The target was an SCP2 sterol-binding domain-containing protein from Alphaproteobacteria.

Target sequence: MPVDQLTDQVRQRVTYAGAFGGRIKLDLNGEGTILLDGASAPPQVSNDDADSDATVKMSMDTLRGLLDGTQDPTLAFMTGKIKVDGSMGYAMKLASLLEE

Starting binder sequence: SREEVKRRFFEYLLTFPQEEFEEFFAHFIDVLEAKIARAERRRSAKLRRLKALLARARELQARSRAGPTEAVRREQIAVVVAV

Predicted complex (target, then binder):
């Protein structure tokens, strides 16, 4: 699934989310970047490659699995399917947002 | 192995400063709540187990806020790796 389609799905997932005060960057193993900017409600989602409080690296297949509920996020963290640079708290926030 | 993966993650979470662990655990509870909502919509057989884990996680969070100890943190992490 192309990065644009995944970006739209992420944007849909945060439509009713509140501000969380930081920025979380999804790095799709070099295939693209999805930035969640939590300064406002709803969080703004773009493909900008800006500074973030957490950079969360995963494959597009892993992201697809998180979005459709076939990939457990805790297991993904434990098995290294999700790698985090920066705040693990924000990374877990991302996981909670995608579970909706 | 599955047991080695759980053990490595367990030890990783033990290294967190308390404030970072508290933030992580609060969002883990958010993940459990979202999983329960999904399980309710899908009428999943996992619903009872997830609710038990959430109740335990909330109890442990309250205990940690009253007085964080290594013993409480180990119990919190045990819930995390049990999901």
């Amino acid at each position: 699934m192309p990065v644009d389609q995944l970006t739209d799905q992420v944007r849909q997932r945060v439509t009713y989310a509140g501000a969380f005060g930081g920025r979380i960057k999804l790095d799709l193993n070099g295939e693209g970047t999805i930035l969640l900017d939590g300064a406002s409600a709803p969080p703004q989602v773009s493909n900008d490659d800006a500074d973030s409080d957490a950079t969360v690296k995963m494959s597009m297949d892993t992201l697809r699995g998180l979005l459709d509920g076939t990939q457990d996020p805790t297991l993904a963290f434990m098995t290294g399917k999700i790698k985090v640079d920066g705040s693990m708290g924000y990374a877990m926030k991302l996981a909670s947002l995608l579970e909706e | 192995s599955r047991e080695e993966v759980k053990r490595r993650f367990f030890e990783y979470l033990l290294t967190f400063p308390q404030e970072e662990f508290e933030e992580f655990f609060a969002h883990f509870i958010d993940v459990l709540e979202a999983k329960i909502a999904r399980a309710e919509r899908r009428r999943s057989a996992k619903l009872r187990r997830l609710k038990a884990l959430l109740a335990r996680a909330r109890e442990l969070q309250a205990r940690s806020r009253a007085g964080p100890t290594e013993a409480v943190r180990r119990e919190q992490i045990a819930v995390v790796v049990a999901v």

All structures and binding outcomes described here were computed rather than measured.

The first variant, A62E in helix 3 of the binder, left predicted binding essentially unchanged. Neither alanine nor glutamate made steady contact with the target, so the new charge had no evident partner. The starting sequence remained the working design.

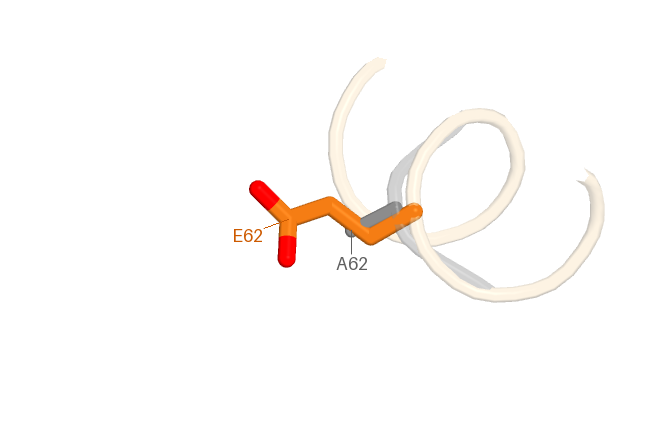
A62E, with the old side chain gray and the new one orange; target residues, blue in these close-ups, are too distant to appear here. Here and below, any dashes link polar atoms that lie close in one sampled model; some don't hold up in repeat predictions, and the text doesn't count them.

F9G, in helix 1, was strongly disfavored by the calculation. The phenylalanine had rested against the target's F77 and M78, and with glycine the binder could not be placed reliably. Removing the ring probably left this hydrophobic patch uncovered, and glycine may also have loosened the helix.

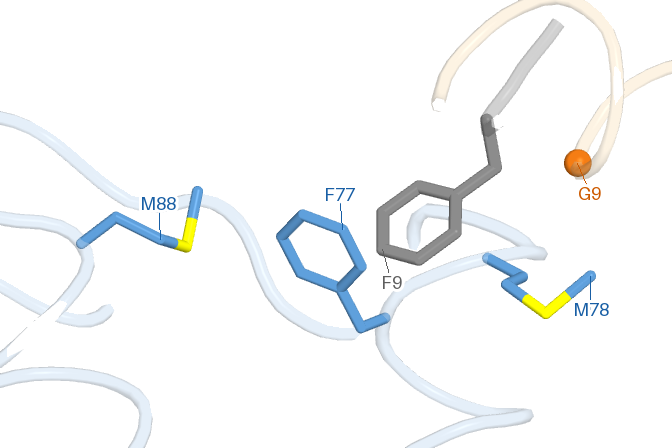
F9G beside target residues F77, M78 and M88.

The helix 2 substitution R38I was predicted to bind more weakly. Although near the target's similarly charged R13, the arginine had formed a salt bridge with target E99 and a hydrogen bond to its backbone. Isoleucine could supply neither, and the variant's binding mode was uncertain.

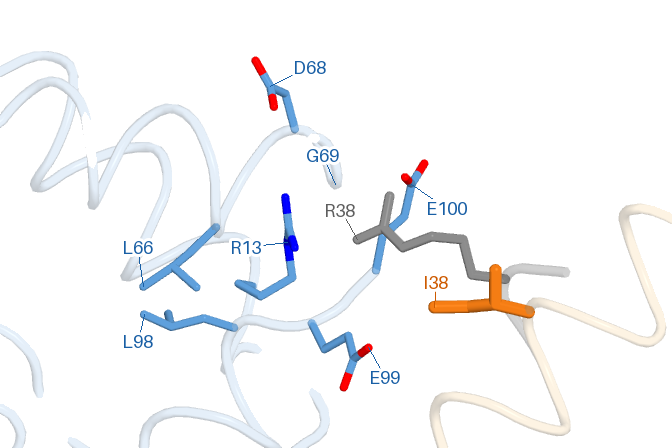
R38I with nearby target residues, including R13, E99 and E100.

For F28M, also in helix 2, the predicted effect was strongly negative. F28 had lain against the target's M92, while the methionine variant gave no dependable complex. Hydrophobicity alone seemed insufficient here, perhaps because a flexible chain could not replace a broad, rigid ring.

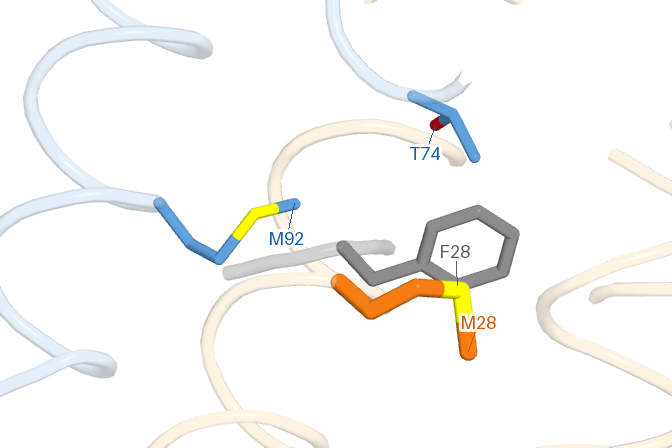
F28M near target residues T74 and M92.

K35H was far inferior by the score. This helix 2 lysine had made a salt bridge with the target's D72. Histidine, shorter and mostly uncharged at neutral pH, was probably a poor partner for the aspartate, though the model was too uncertain to show its contacts.

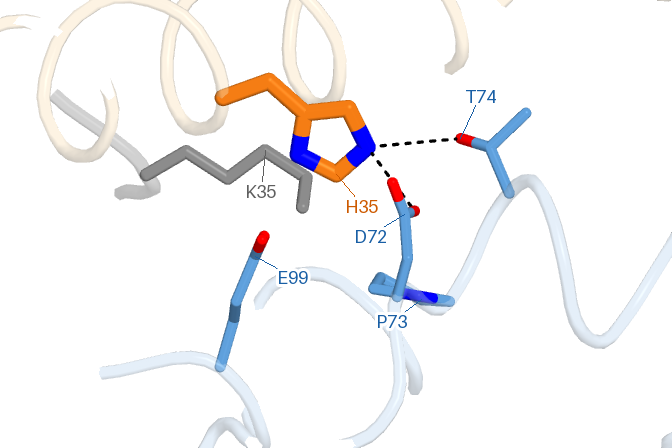
K35H with target residues D72, P73, T74 and E99.

D30E, in helix 2, was predicted to boost binding. The aspartate had only grazed the target's S96, whereas glutamate hydrogen-bonded to it and formed a salt bridge with target K93. An extra methylene apparently brought the same charge within reach of these partners. Although binder R38 lost its hydrogen bond to the backbone of target E99, this variant became the working design.

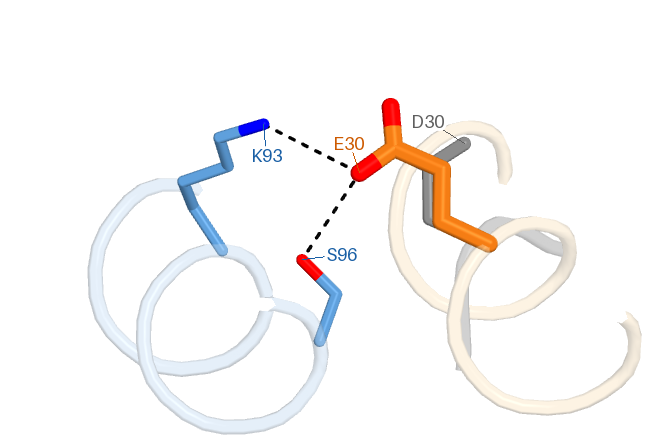
D30E beside target residues K93 and S96.

F9S was predicted to bind much more weakly than the new working design, in which F9 touched the target's F77, M78 and M88. With a small, polar serine, no reliable arrangement emerged. Together with the glycine result, this suggested a need for hydrophobic bulk at this position.

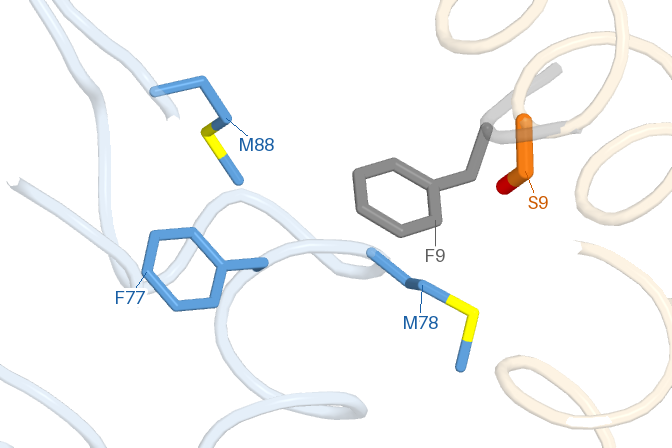
F9S laid onto the earlier design's pose, with target residues F77, M78 and M88.

The calculation strongly disfavored H27F in helix 2. Histidine had contacted the target's M92 and K93, and phenylalanine kept both while adding G89. Elsewhere, binder V31 gained contact with target M92, and binder K35 lost contact with target E99. These changes did not clearly explain so large a penalty, though histidine's size or polarity may have suited the site better.

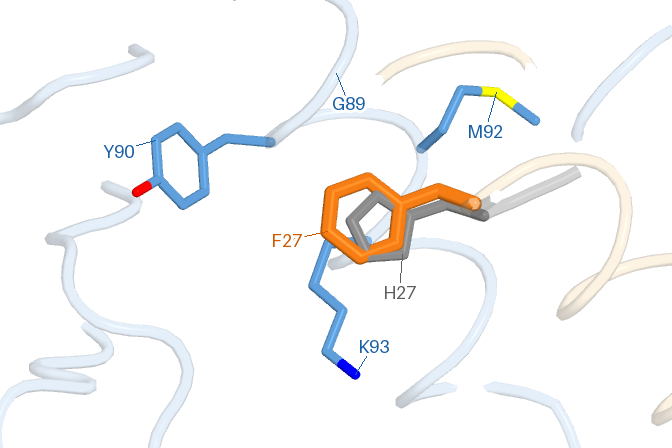
H27F among target residues G89, Y90, M92 and K93.

Y12F, in helix 1, was about level by the score. The tyrosine had only brushed the target's M88, and phenylalanine had no steady contact, so the hydroxyl seemed dispensable in this pose. Binder R38 and R42 gained hydrogen bonds to the target backbone at E99 and D68, respectively, without a net predicted benefit. The substitution was not kept.

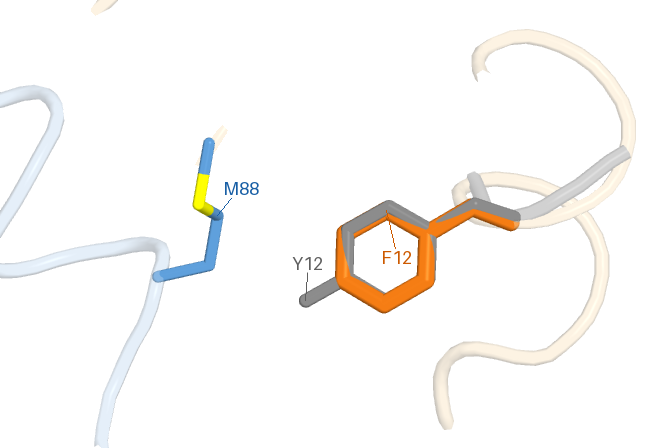
Y12F near target residue M88.

R38K was predicted to diminish binding sharply. In the working design, the arginine hydrogen-bonded to the backbone of target E100 and still lay near target R13. Lysine preserved the charge, yet the binder's placement became uncertain. Since isoleucine had also been disfavored, arginine's reach and hydrogen-bonding guanidinium group probably mattered beyond charge alone.

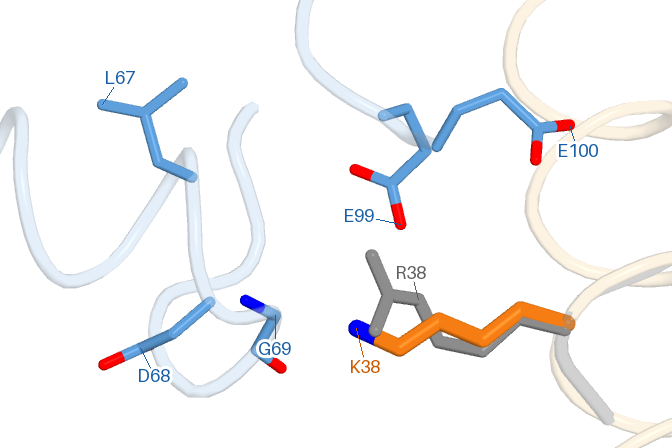
R38K laid onto the earlier design's pose, with target residues including D68, G69, E99 and E100.

With K35Y, the predicted effect was strongly negative. The lysine had paired with the target's D72 and leaned against its E99, while the tyrosine variant yielded no trustworthy pose. Like histidine, tyrosine replaced a flexible cation with a ring, which likely suited these acidic neighbors poorly.

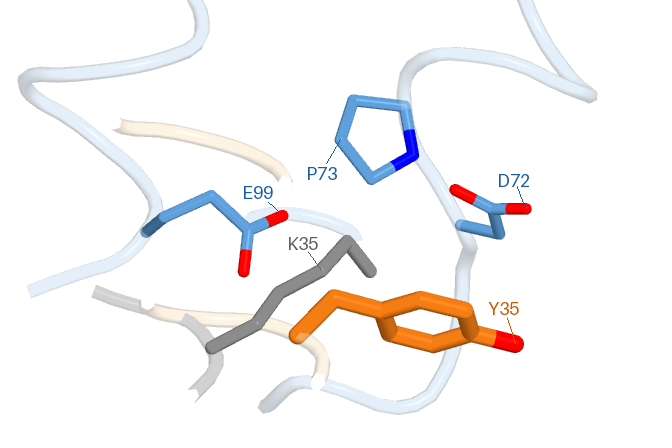
K35Y with target residues D72, P73 and E99.

V31H, in helix 2, was inferior by the score. Valine had sat against the target's A95 and S96, but histidine met P73 and M92 instead. Binder H27 gained contact with target G89, and binder K35 lost contact with target E99. The larger, polar ring may not have fitted the space valine occupied.

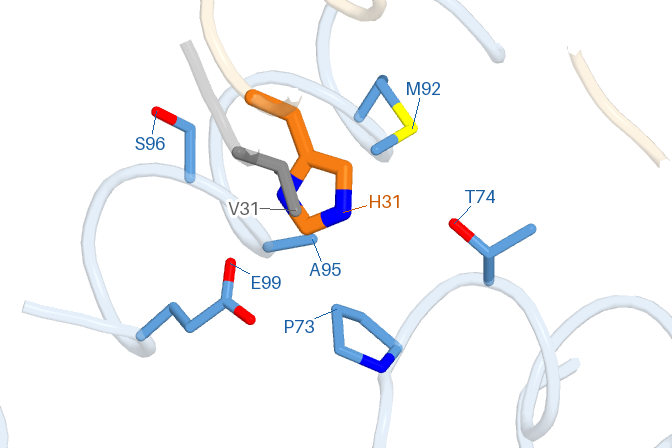
V31H among target residues including P73, M92, A95 and S96.

V80Q, in helix 4, was predicted to bind far more weakly. Both side chains made only marginal contact with the target's T74, and binder K6 gained contact with target M78. The contacts did not account for the drop; an effect on the binder's own packing was one possibility.

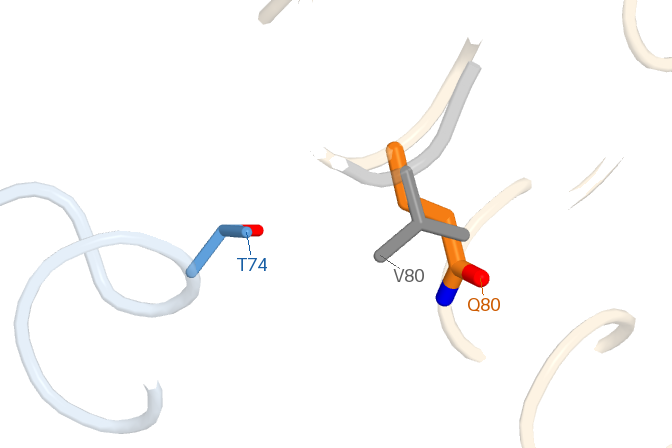
V80Q near target residue T74.

H27D was heavily disfavored by the calculation. Histidine had lain against the target's M92 and K93, and aspartate left the complex poorly defined despite the prospect of pairing with that lysine. With phenylalanine also disfavored, the site appeared to prefer a ring with some polarity.

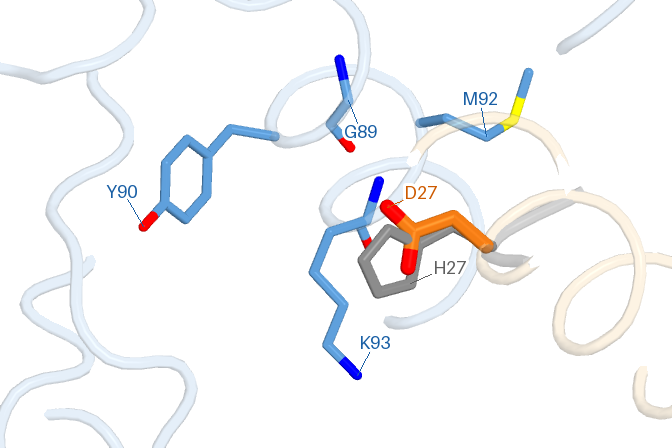
H27D laid onto the earlier design's pose, with target residues G89, Y90, M92 and K93.

The predicted effect of E23I, in helix 2, was negligible. Isoleucine settled against the target's G89, which glutamate had scarcely reached. Glycine offers little surface to bury, which may explain why closer contact brought no gain. The working design still carried only D30E.

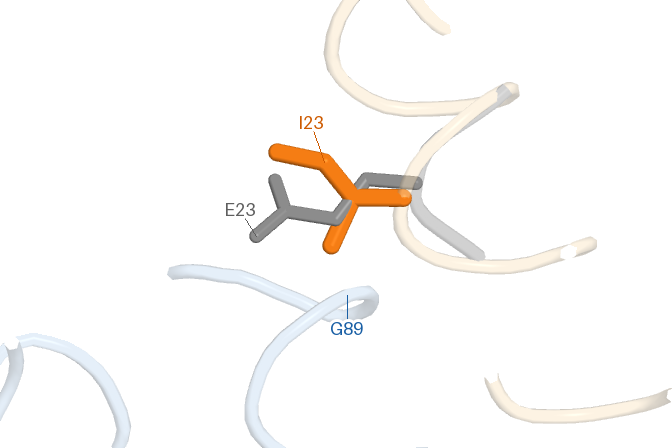
E23I beside target residue G89.

L14K, in helix 1, was predicted to bind much more tightly. Neither leucine nor lysine contacted the target steadily, but the pose shifted. Binder V5 moved from the target's M78 and T79 to its T74 and L75, binder R8 gained a hydrogen bond to the backbone of target M78, and binder H27 left target M92. The benefit was presumably indirect, through a reseating of helix 1, although the contacts did not show why lysine caused it. L14K joined D30E in the working design.

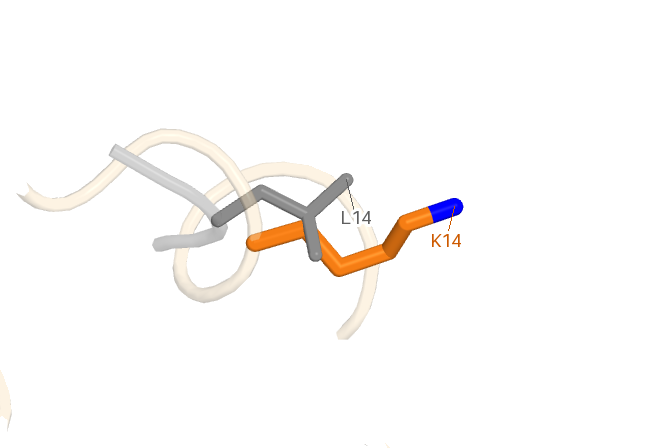
L14K, with no target residue close enough to be drawn.

Y12F, tested on this background, was far inferior by the score. The tyrosine now rested against the target's F77 and M88, and phenylalanine held neither. The pose shifted, with binder V5 returning from target T74 and L75 to M78, and binder R8 losing its backbone hydrogen bond. Binder H27 and E30 regained contacts with target M92 and S96, respectively, without compensating. The hydroxyl, dispensable earlier, thus seemed to help sustain the newer arrangement.

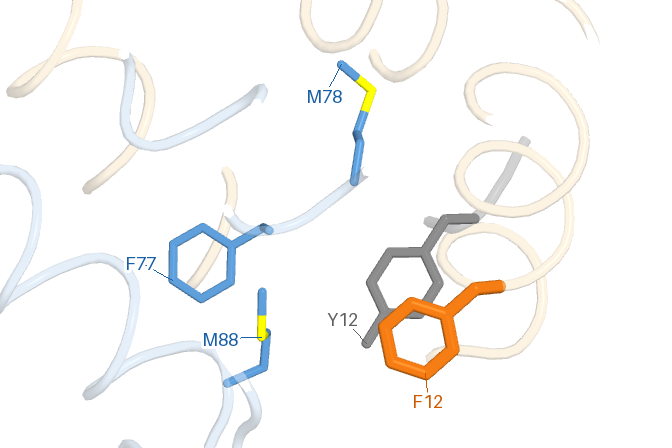
Y12F with target residues F77, M78 and M88.

H27F, repeated with L14K present, was predicted to diminish binding greatly. Histidine had contacted the target's G89, Y90 and K93, and phenylalanine exchanged Y90 for M92. The pose shifted, returning binder V5 to target M78 and T79 and breaking the hydrogen bond from binder R8 to the M78 backbone. The more hydrophobic ring may have drawn the binder toward its earlier position, though it had been disfavored there too.

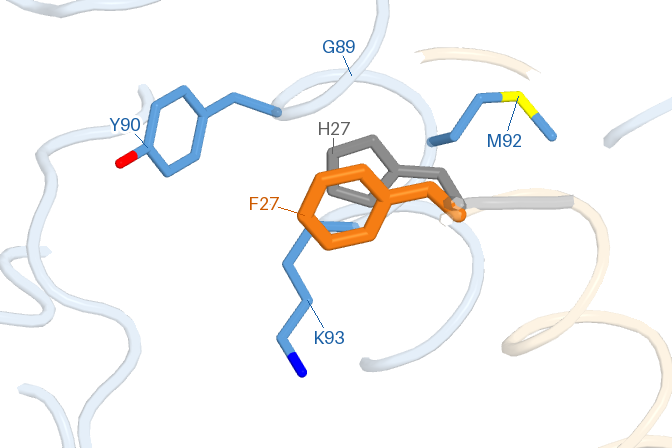
H27F with the old binder laid onto the new pose, beside target residues G89, Y90, M92 and K93.

The best design overall carried D30E and L14K. It was predicted to bind much more tightly than the starting design, with a confidently modelled interface.

Final binder sequence: SREEVKRRFFEYLKTFPQEEFEEFFAHFIEVLEAKIARAERRRSAKLRRLKALLARARELQARSRAGPTEAVRREQIAVVVAV

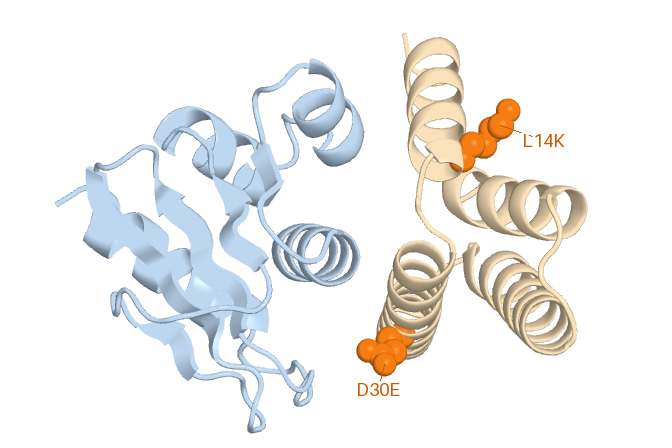
The final complex, with the target pale blue, the binder pale orange and the side chains that differ from the start as orange spheres.

The predictions favored aromatic cover for the target's hydrophobic patch. Binder F9 and Y12 shared target F77, with F9 also reaching T74 and M78, while binder F16, F24 and F28 covered target M88 and M92. Substitutions supported phenylalanine at 9 and 28, and tyrosine at 12 once K14 was present; the roles of F16 and F24 rested on modelled contacts alone. The preferred pose also set binder V5 against target T74 and L75, and binder R8 against target M78.

Along binder helix 2, the calculations favored histidine at 27, a compact valine at 31, and long side chains of complementary charge. In the final model, binder E30 paired with target K93, K35 with target E99, R38 with target E99 and E100, and R42 with target E100. Positions with little or no direct contact also mattered, with lysine preferred at 14 and valine at 80, whereas the changes at 23 and 62 made little difference.

The predictions argued against shrinking F9, placing rings at 31 or 35, or putting phenylalanine or aspartate at 27. They also cautioned against seemingly conservative swaps, namely F28M, R38K and, in the final pose, Y12F.